# A nanobody against an EthD domain-containing protein, edit by edit

The starting design is a nanobody (VHH) that sits against a helical stretch of an EthD domain-containing protein from Pleosporales, with CDR3 reaching toward the neighbouring strands. All structures here are computed, and every verdict on binding is a prediction from those models, not a measurement.

Target sequence: MVYVVFMFIARKPGMSLEAFKDHYENKHVPLVLQVLGDEAPVRHTRHYLQRNPAAAEGDDVPPPLLFFGDASTIDYDCITKVELRDEEHFQAFNVKYASSPLKKELEEDQLAFSDASKFRVLAVGSISVTEP

Starting nanobody: QVQLQESGGGLVEAGGSLRLSCLGSGLLSSFFVTGWFRQAPGKEREFVASIANLGGSTNYADSVKGRFTISRDNAKNTVYLQMSSLKPEDTAVYYCAGFYASFGAVWGQGTQVTVSS

The two are predicted to dock like this:
């Protein structure tokens, strides 16, 4: 039974979307995988939000393309889907991550590209699929 | 930030039993997972056992399975490690740790367990 966790990640204030994506893809994810070793997730998928340049206003970075709802609730730039074998795997993942001798390096690297005050982690309770 | 205090360590003969306690200065339920680690002289700190806040799912290192039991008493805000069939190789400083879902960790100061042959 798969266990799914979503992480919501905001870029560091003042950072371009390109630099944010480059750092996450080429520095942070490899470091996280190094730390996790055999507790690495089955899959780690980054979904970078599409931007709306027409809504940019006195800001160098366009806001996310929002089709419906309150824009003030969208304060992240990437949704990361983490797939684990089960909840016990996610517990081991969390413990390995947080207890690593490289924990300080992980924290420093996260602050180099993201706004930690906006970081959120949510677990999926159930998954339902409809195939038309 | 929650602070953790271990107790219950000491000297015990091989084959004996000991119960460690981990008391939080704030609610242990604020952690995603609470666990025990140990460090013997000249060795790296190693995972021993953990218990999830929700659902109470437990994990154990292979070296302690069947001998150690982790449990939680929410009314006393305490996590326990019941150690049985102790061996000299279980000698270590035992640390309680709390792990937030946001990947933060809080560590206790440790309690010495010494198993004599």
């Amino acid at each position: 039974m798969v266990y799914v966790v979503f992480m919501f990640i905001a870029r560091k204030p003042g950072m371009s979307l390109e630099a944010f994506k480059d750092h996450y893809e080429n520095k942070h994810v490899p470091l996280v995988l190094q730390v996790l070793g055999d507790e690495a997730p089955v899959r780690h998928t980054r979904h970078y939000l599409q931007r709306n340049p027409a809504a940019a206003e006195g800001d160098d970075v366009p806001p996310p393309l929002l089709f419906f709802g309150d824009a003030s609730t969208i304060d992240y730039d990437c949704i990361t889907k983490v797939e684990l074998r089960d909840e016990e795997h996610f517990q081991a993942f969390n413990v390995k991550y947080a207890s690593s001798p490289l924990k300080k390096e992980l924290e420093e690297d996260q602050l180099a590209f993201s706004d930690a005050s906006k970081f959120r982690v949510l677990a999926v309770g159930s998954i339902s699929v409809t195939e038309p | 930030q929650v602070q953790l205090q271990e107790s219950g360590g000491g000297l015990v003969e091989a084959g004996g039993s000991l119960r460690l306690s981990c008391l939080g200065s704030g609610l242990l339920s604020s952690f995603f997972v609470t666990g025990w680690f140990r460090q013997a002289p000249g060795k790296e700190r190693e995972f021993v056992a953990s218990i999830a806040n929700l659902g109470g799912s437990t994990n154990y290192a292979d070296s302690v399975k069947g001998r150690f039991t982790i449990s939680r008493d929410n009314a006393k805000n305490t996590v326990y490690l019941q150690m049985s069939s102790l061996k000299p190789e279980d000698t270590a400083v035992y640390y309680c740790a709390g792990f937030y879902a946001s990947f933060g960790a809080v560590w206790g100061q440790g309690t010495q367990v010494t198993v004599s042959s």

Numbering runs sequentially along each chain, with no antibody scheme. The binder's F32, V33 and A52 gather around target Q91, while its F37, F47, F99 and W107 cover the patch around target V95 and S99. Binder F103 lies among several hydrophobic target side chains. Each mutant is made from the best design so far, which I call the template.

## The CDR loops along the target helix

The first edit is Y100F, at a CDR3 residue whose backbone hydrogen-bonds to target N94. Against the template, it loses on predicted affinity. The model cannot place it reliably on the target. Phenylalanine has the same backbone, so the known contact does not explain why removing the hydroxyl matters.

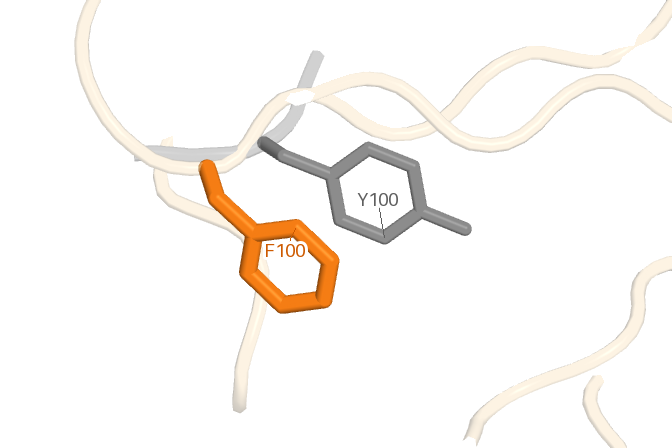
Y100F, with no target residue near enough to draw; close-ups show the old side chain in gray, the new one in orange and target residues in blue. Only one of the repeated predictions is pictured each time, with dashes for its possible hydrogen bonds; the description keeps to bonds found in a majority of the models.

Next come F32H and S57G. F32 in CDR1 rests against target F90, Q91 and N94, and S57 in CDR2 grazes target E88 and Q91. This mutant is predicted to be the weaker binder, and its placement is uncertain. A smaller, more polar ring may cover F90 less well, though glycine could also loosen CDR2.

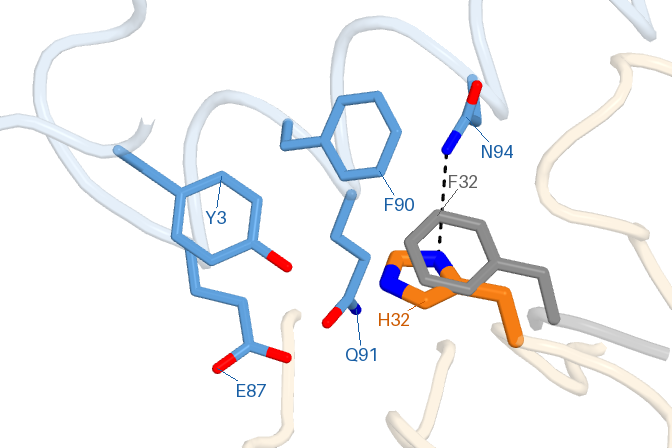
F32H, with target Y3, E87, F90, Q91 and N94.

A101V and S102K change two CDR3 residues at the fringe: A101 brushes target N94 and V121, and S102 brushes target F119. The sequence containing them is expected to bind more loosely. No dependable pose emerges. A charged lysine beside hydrophobic strand residues could be costly, but its effect cannot be separated from the valine's.

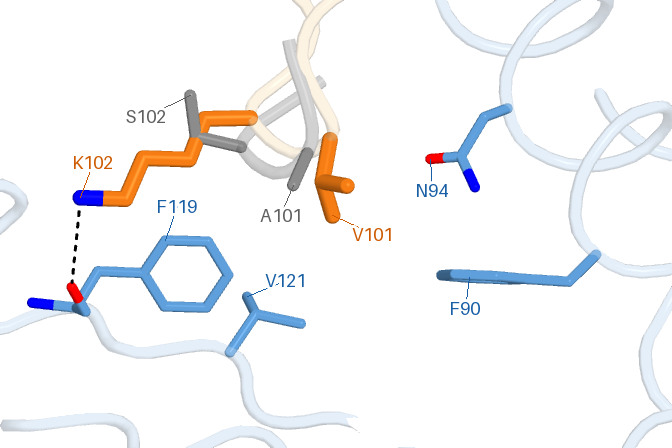
A101V and S102K, with target F90, N94, F119 and V121.

V33M comes with F103Q. V33 touches target Q91 and V95. F103 nestles among target M7, F90, F93, N94, Y97 and F119, and hydrogen-bonds to the target's K103 through backbone. With this pair, modelled binding gets worse and the pose becomes unreliable. A polar amide is probably a poor substitute for a ring in so greasy a pocket, although methionine may also crowd the helix.

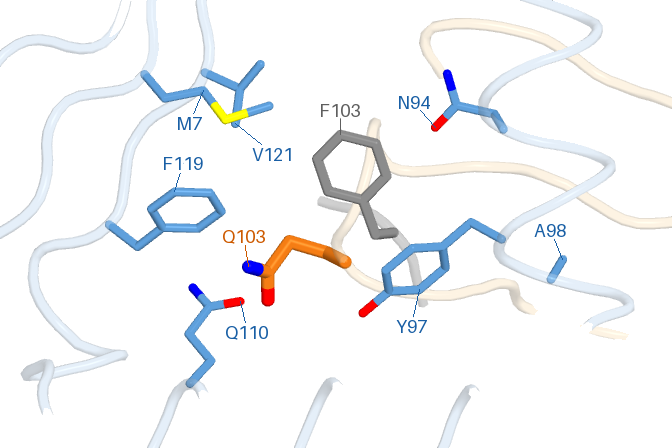
F103Q, with target M7, N94, Y97, A98, F119 and V121.

T58Y enlarges a CDR2 residue that just reaches target E88, and F99Y adds a hydroxyl to the CDR3 ring lying over target V95, A98 and S99. The predicted effect on binding is unfavorable. The model settles on no clear arrangement. That largely nonpolar patch may not welcome a polar group, or the new bulk at 58 may be responsible.

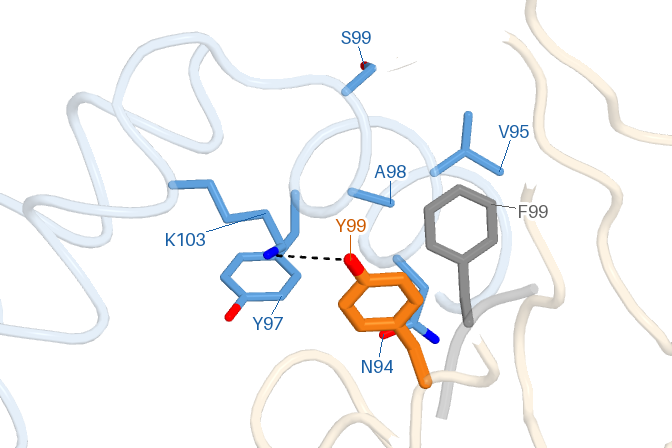
F99Y, with target N94, V95, Y97, A98, S99 and K103.

F32A removes the ring that meets target F90, Q91 and N94, while L54I reshapes a CDR2 side chain in glancing contact with target E87. The mutant loses to the template on computed affinity, without a trustworthy pose. Lost coverage of the helix is a plausible cause, though the isoleucine is not tested alone.

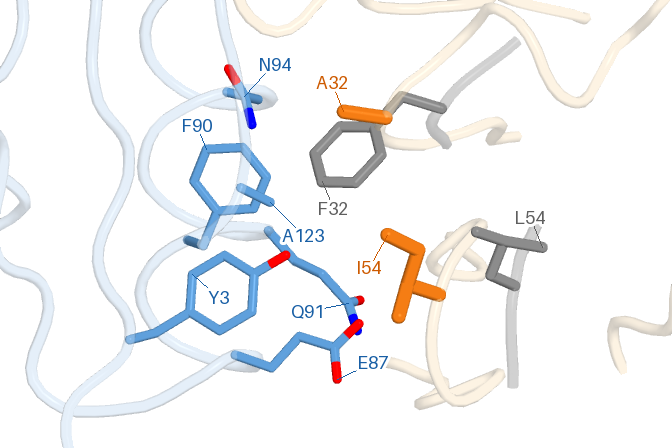
F32A and L54I, with target E87, F90, Q91 and N94.

F99D replaces the ring over target V95, A98 and S99, and S102Y enlarges the serine at the edge of target F119. This one is modelled as a weaker binder than the template and cannot be docked with confidence. Burying a carboxylate against valine and alanine is usually expensive, but the tyrosine could contribute too.

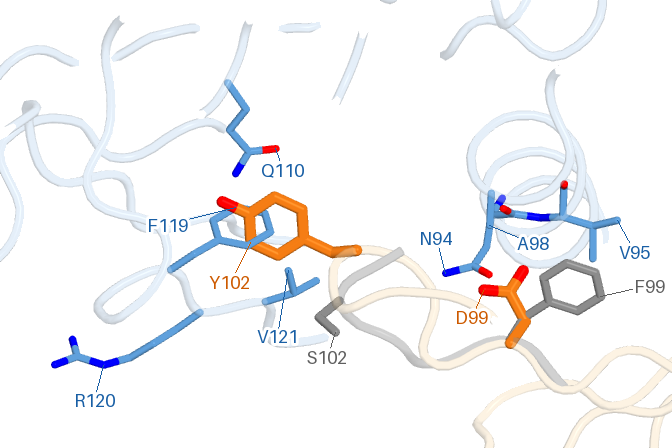
F99D and S102Y laid onto the earlier design's pose, with target N94, V95, A98, F119 and V121.

## The side chains flanking target F90

F32L and F103P alter both binder rings that touch target F90 and N94, the second of which also reaches target F93 and Y97. The sequence is predicted to bind far more loosely. It has no convincing pose. Two aromatic faces disappear together, and proline also constrains the backbone and removes its NH, which may disturb the bond to target K103.

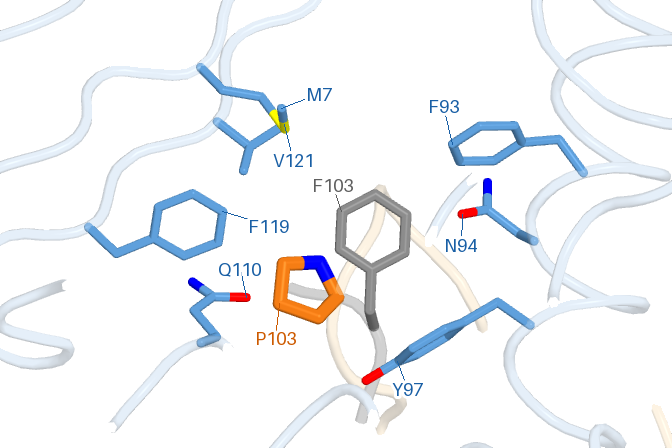
F103P, with target M7, F93, N94, Y97, F119 and V121.

F32W and F103V enlarge the ring beside target F90 and Q91 and shrink the one in the pocket by target F93 and Y97. Here computed binding gets worse, and the model finds no firm placement. Valine probably underfills the pocket. Tryptophan may be too large for its site, but this pairing cannot establish that.

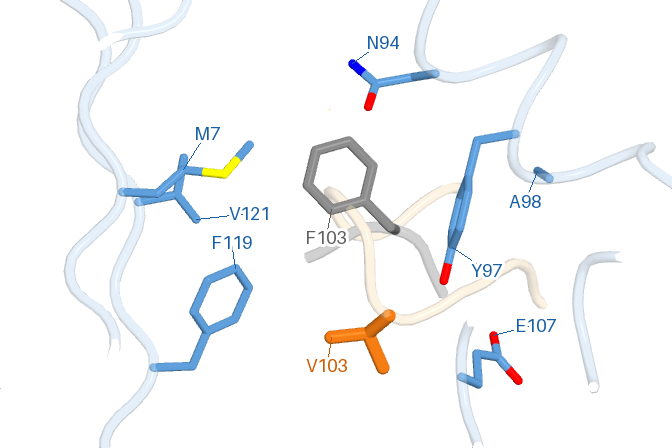
F103V, with target M7, N94, Y97, A98, F119 and V121.

A52N and N59H both lie in CDR2. A52 sits against target Q91, and N59 skims target E88 and Q91. Their modelled effect on binding is unfavorable, leaving the pose in doubt. There may be little room for more than a methyl group at 52, although the histidine is an equally untested suspect.

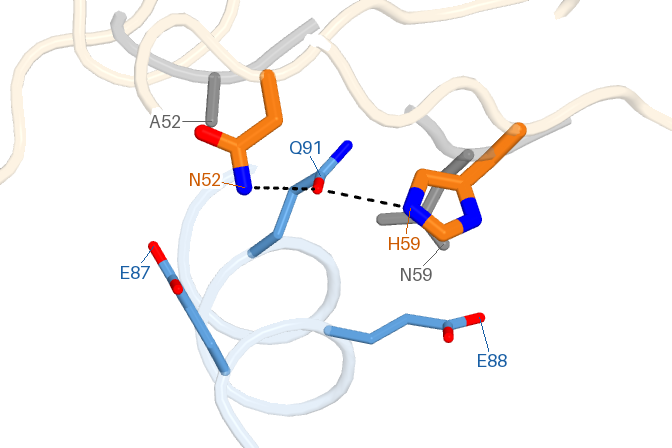
A52N and N59H, with target E87, E88 and Q91.

F32Y adds a hydroxyl to the ring against target F90, Q91 and N94, and A101I enlarges the alanine that brushes target N94 and V121. Against the template, this mutant wins on predicted affinity, so both edits carry forward. Y32 keeps the old contacts and adds a hydrogen bond to target E87, while I101 makes a backbone hydrogen bond to target N94. Tyrosine seems to suit a site with a nonpolar floor and an acidic rim, though the gain belongs to the pair.

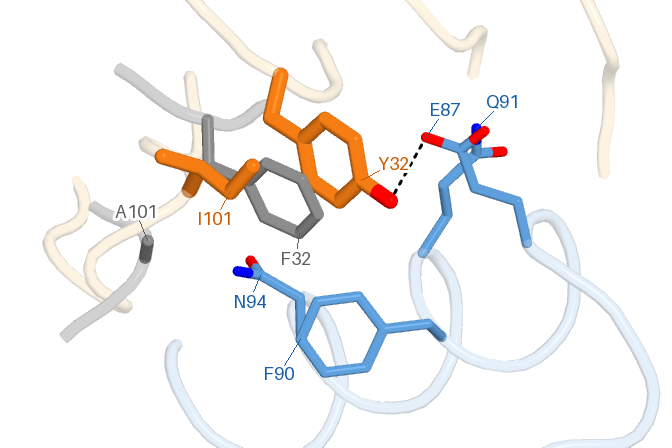
F32Y and A101I, with target E87, F90, Q91 and N94.

Y32E is a single edit to that tyrosine, which now bonds to target E87 and covers target F90, Q91 and N94. The mutant is predicted to be much the weaker binder. No reliable complex is found. Glutamate gives up the ring and would bring a negative charge near E87, both likely penalties.

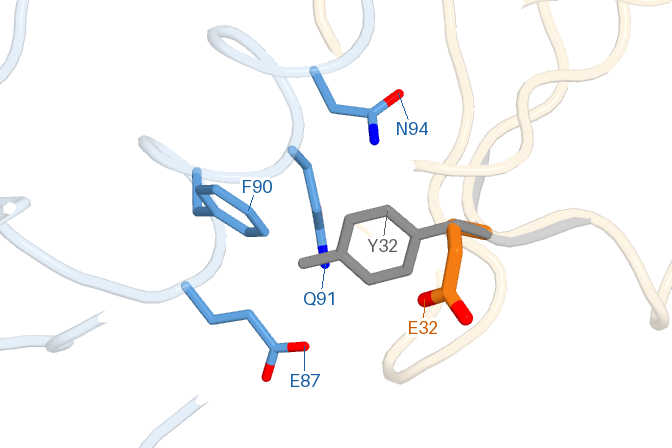
Y32E laid onto the earlier design's pose, with target E87, F90, Q91 and N94.

Y32R puts a positive charge in place of the same ring and its bond to target E87. This sequence is expected to bind far more loosely than the template, and its pose is unresolved. Arginine could in principle pair with E87, so the result suggests that a complementary charge cannot replace the ring's fit against the helix.

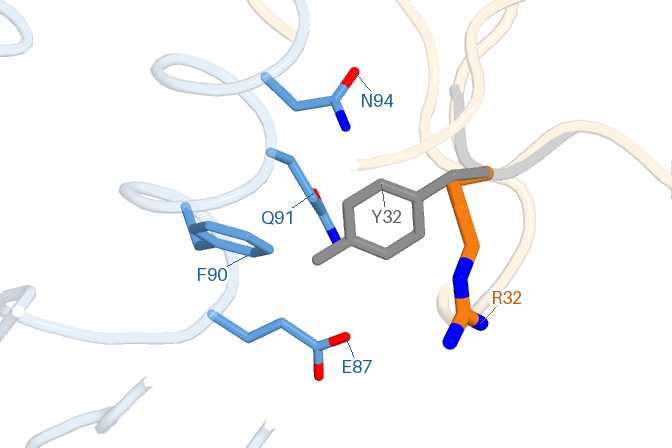
Y32R laid onto the earlier design's pose, with target E87, F90, Q91 and N94.

Y32Q offers a neutral amide where tyrosine spans target E87, F90, Q91 and N94. Modelled binding gets much worse, again with no secure placement. Since negative, positive and neutral polar replacements all fare badly, the site appears to need the aromatic surface as well as any hydrogen bond.

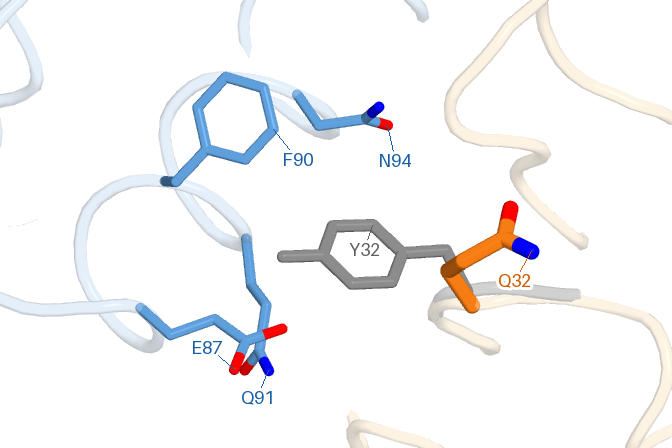
Y32Q laid onto the earlier design's pose, with target E87, F90, Q91 and N94.

Y32F removes the hydroxyl that bonds to target E87, and F103R replaces the ring among target F90, F93, N94 and Y97. The predicted effect is strongly unfavorable, and the model cannot position the mutant with any certainty. Phenylalanine at 32 is compatible with the starting pose, so a charge in the hydrophobic pocket is the likelier problem, with the lost hydrogen bond possibly adding to it.

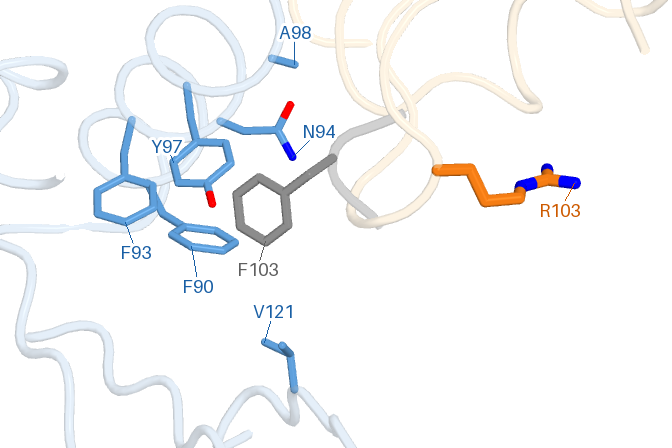
F103R laid onto the earlier design's pose, with target F90, F93, N94, Y97, A98 and V121.

## The CDR2 rim and the CDR3 loop

L54R changes a CDR2 leucine that has no consistent target contact in the current template. It wins on computed affinity and becomes the new template. R54 forms a salt bridge with target E87, and the binder's framework R45 gains a hydrogen bond to the backbone of target S99. The salt bridge is the likely benefit: unlike at 32, arginine can reach the acid from here without sacrificing any packing.

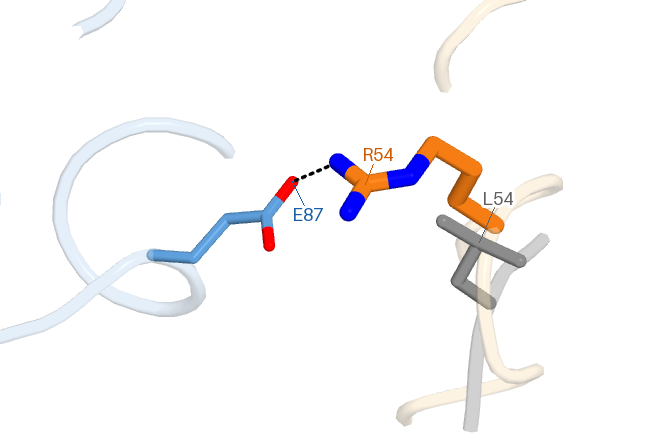
L54R, with target E87.

I101A restores the original alanine at a position whose backbone bonds to target N94, and G104S adds a side chain where glycine lightly touches target A98 and K103. This mutant is predicted to be the stronger binder, and both edits are kept. A101 retains the bond to N94, so that contact does not require isoleucine. S104 still only grazes the same residues, and binder R45 loses its bond to target S99. The contacts do not explain the gain, and neither edit can be credited alone.

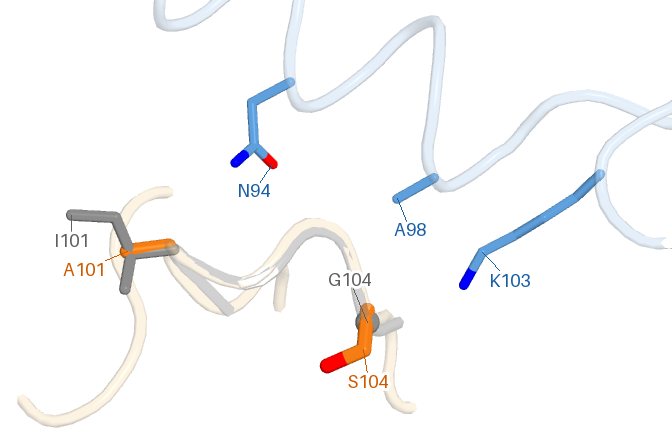
I101A and G104S, with target N94, A98 and K103.

F103I swaps in a branched aliphatic side chain. In the template, F103 contacts target F90, F93, N94, Y97 and V121 and has the backbone bond to target K103. The sequence is expected to bind far more loosely, so the template stands. I103 rests only against target Y97 and A98, and the backbone bond is gone. This isolated edit suggests that hydrophobicity is not enough: the pocket seems to need the reach and flat shape of the ring.

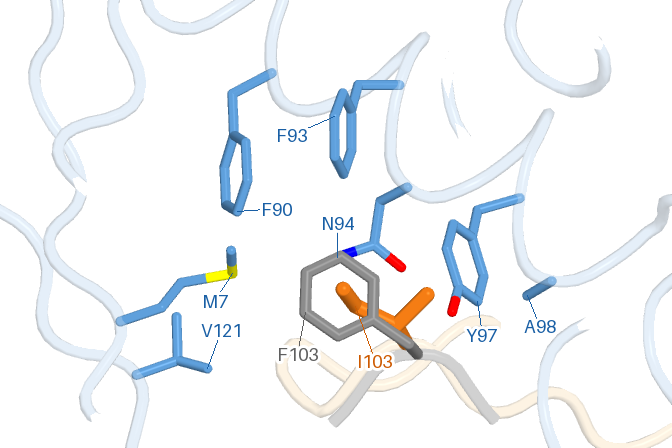
F103I, with target M7, F90, F93, N94, Y97, A98 and V121.

## The whole interface

The best design is the I101A and G104S mutant, which differs from the start by F32Y, L54R and G104S. It is predicted to bind far better than the start, with a confidently modelled interface.

Final nanobody: QVQLQESGGGLVEAGGSLRLSCLGSGLLSSFYVTGWFRQAPGKEREFVASIANRGGSTNYADSVKGRFTISRDNAKNTVYLQMSSLKPEDTAVYYCAGFYASFSAVWGQGTQVTVSS

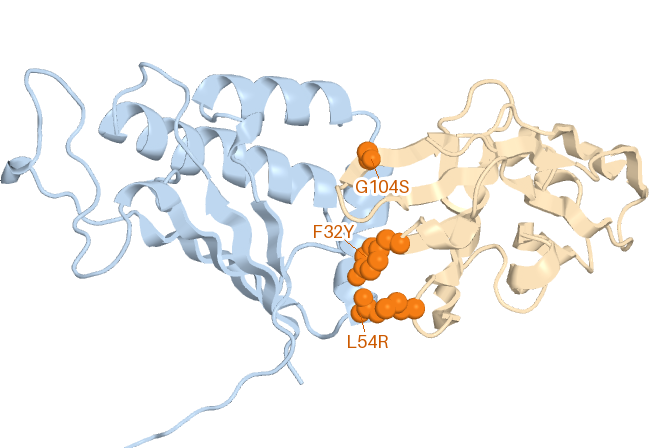
The final complex, with the target in pale blue, the binder in pale orange and the side chains that differ from the start as orange spheres.

The predictions favor an aromatic ring on each side of target F90. Phenylalanine at binder position 103 fills the pocket by target F93, Y97 and V121. Tyrosine at 32 lies along target F90, Q91 and N94 and offers its hydroxyl to E87. At the acidic rim, the models favor arginine at 54 to pair with target E87, and the unchanged binder S57 hydrogen-bonds to target E88.

The rest of the modelled interface is largely nonpolar on the binder's side. Its V33, F37, F47, F99, A105 and W107 cover the stretch around target V95, A98 and S99, with a small A52 against target Q91. The backbone at binder positions 100 and 101 holds target N94; tyrosine is preferred to phenylalanine at 100, and alanine suffices at 101.

The predictions argue most clearly against charged or amide side chains at 32 and against giving up the ring at 103. Polar replacements at 99 and larger residues at 52 or 102 also look unpromising, though that evidence comes only from paired edits.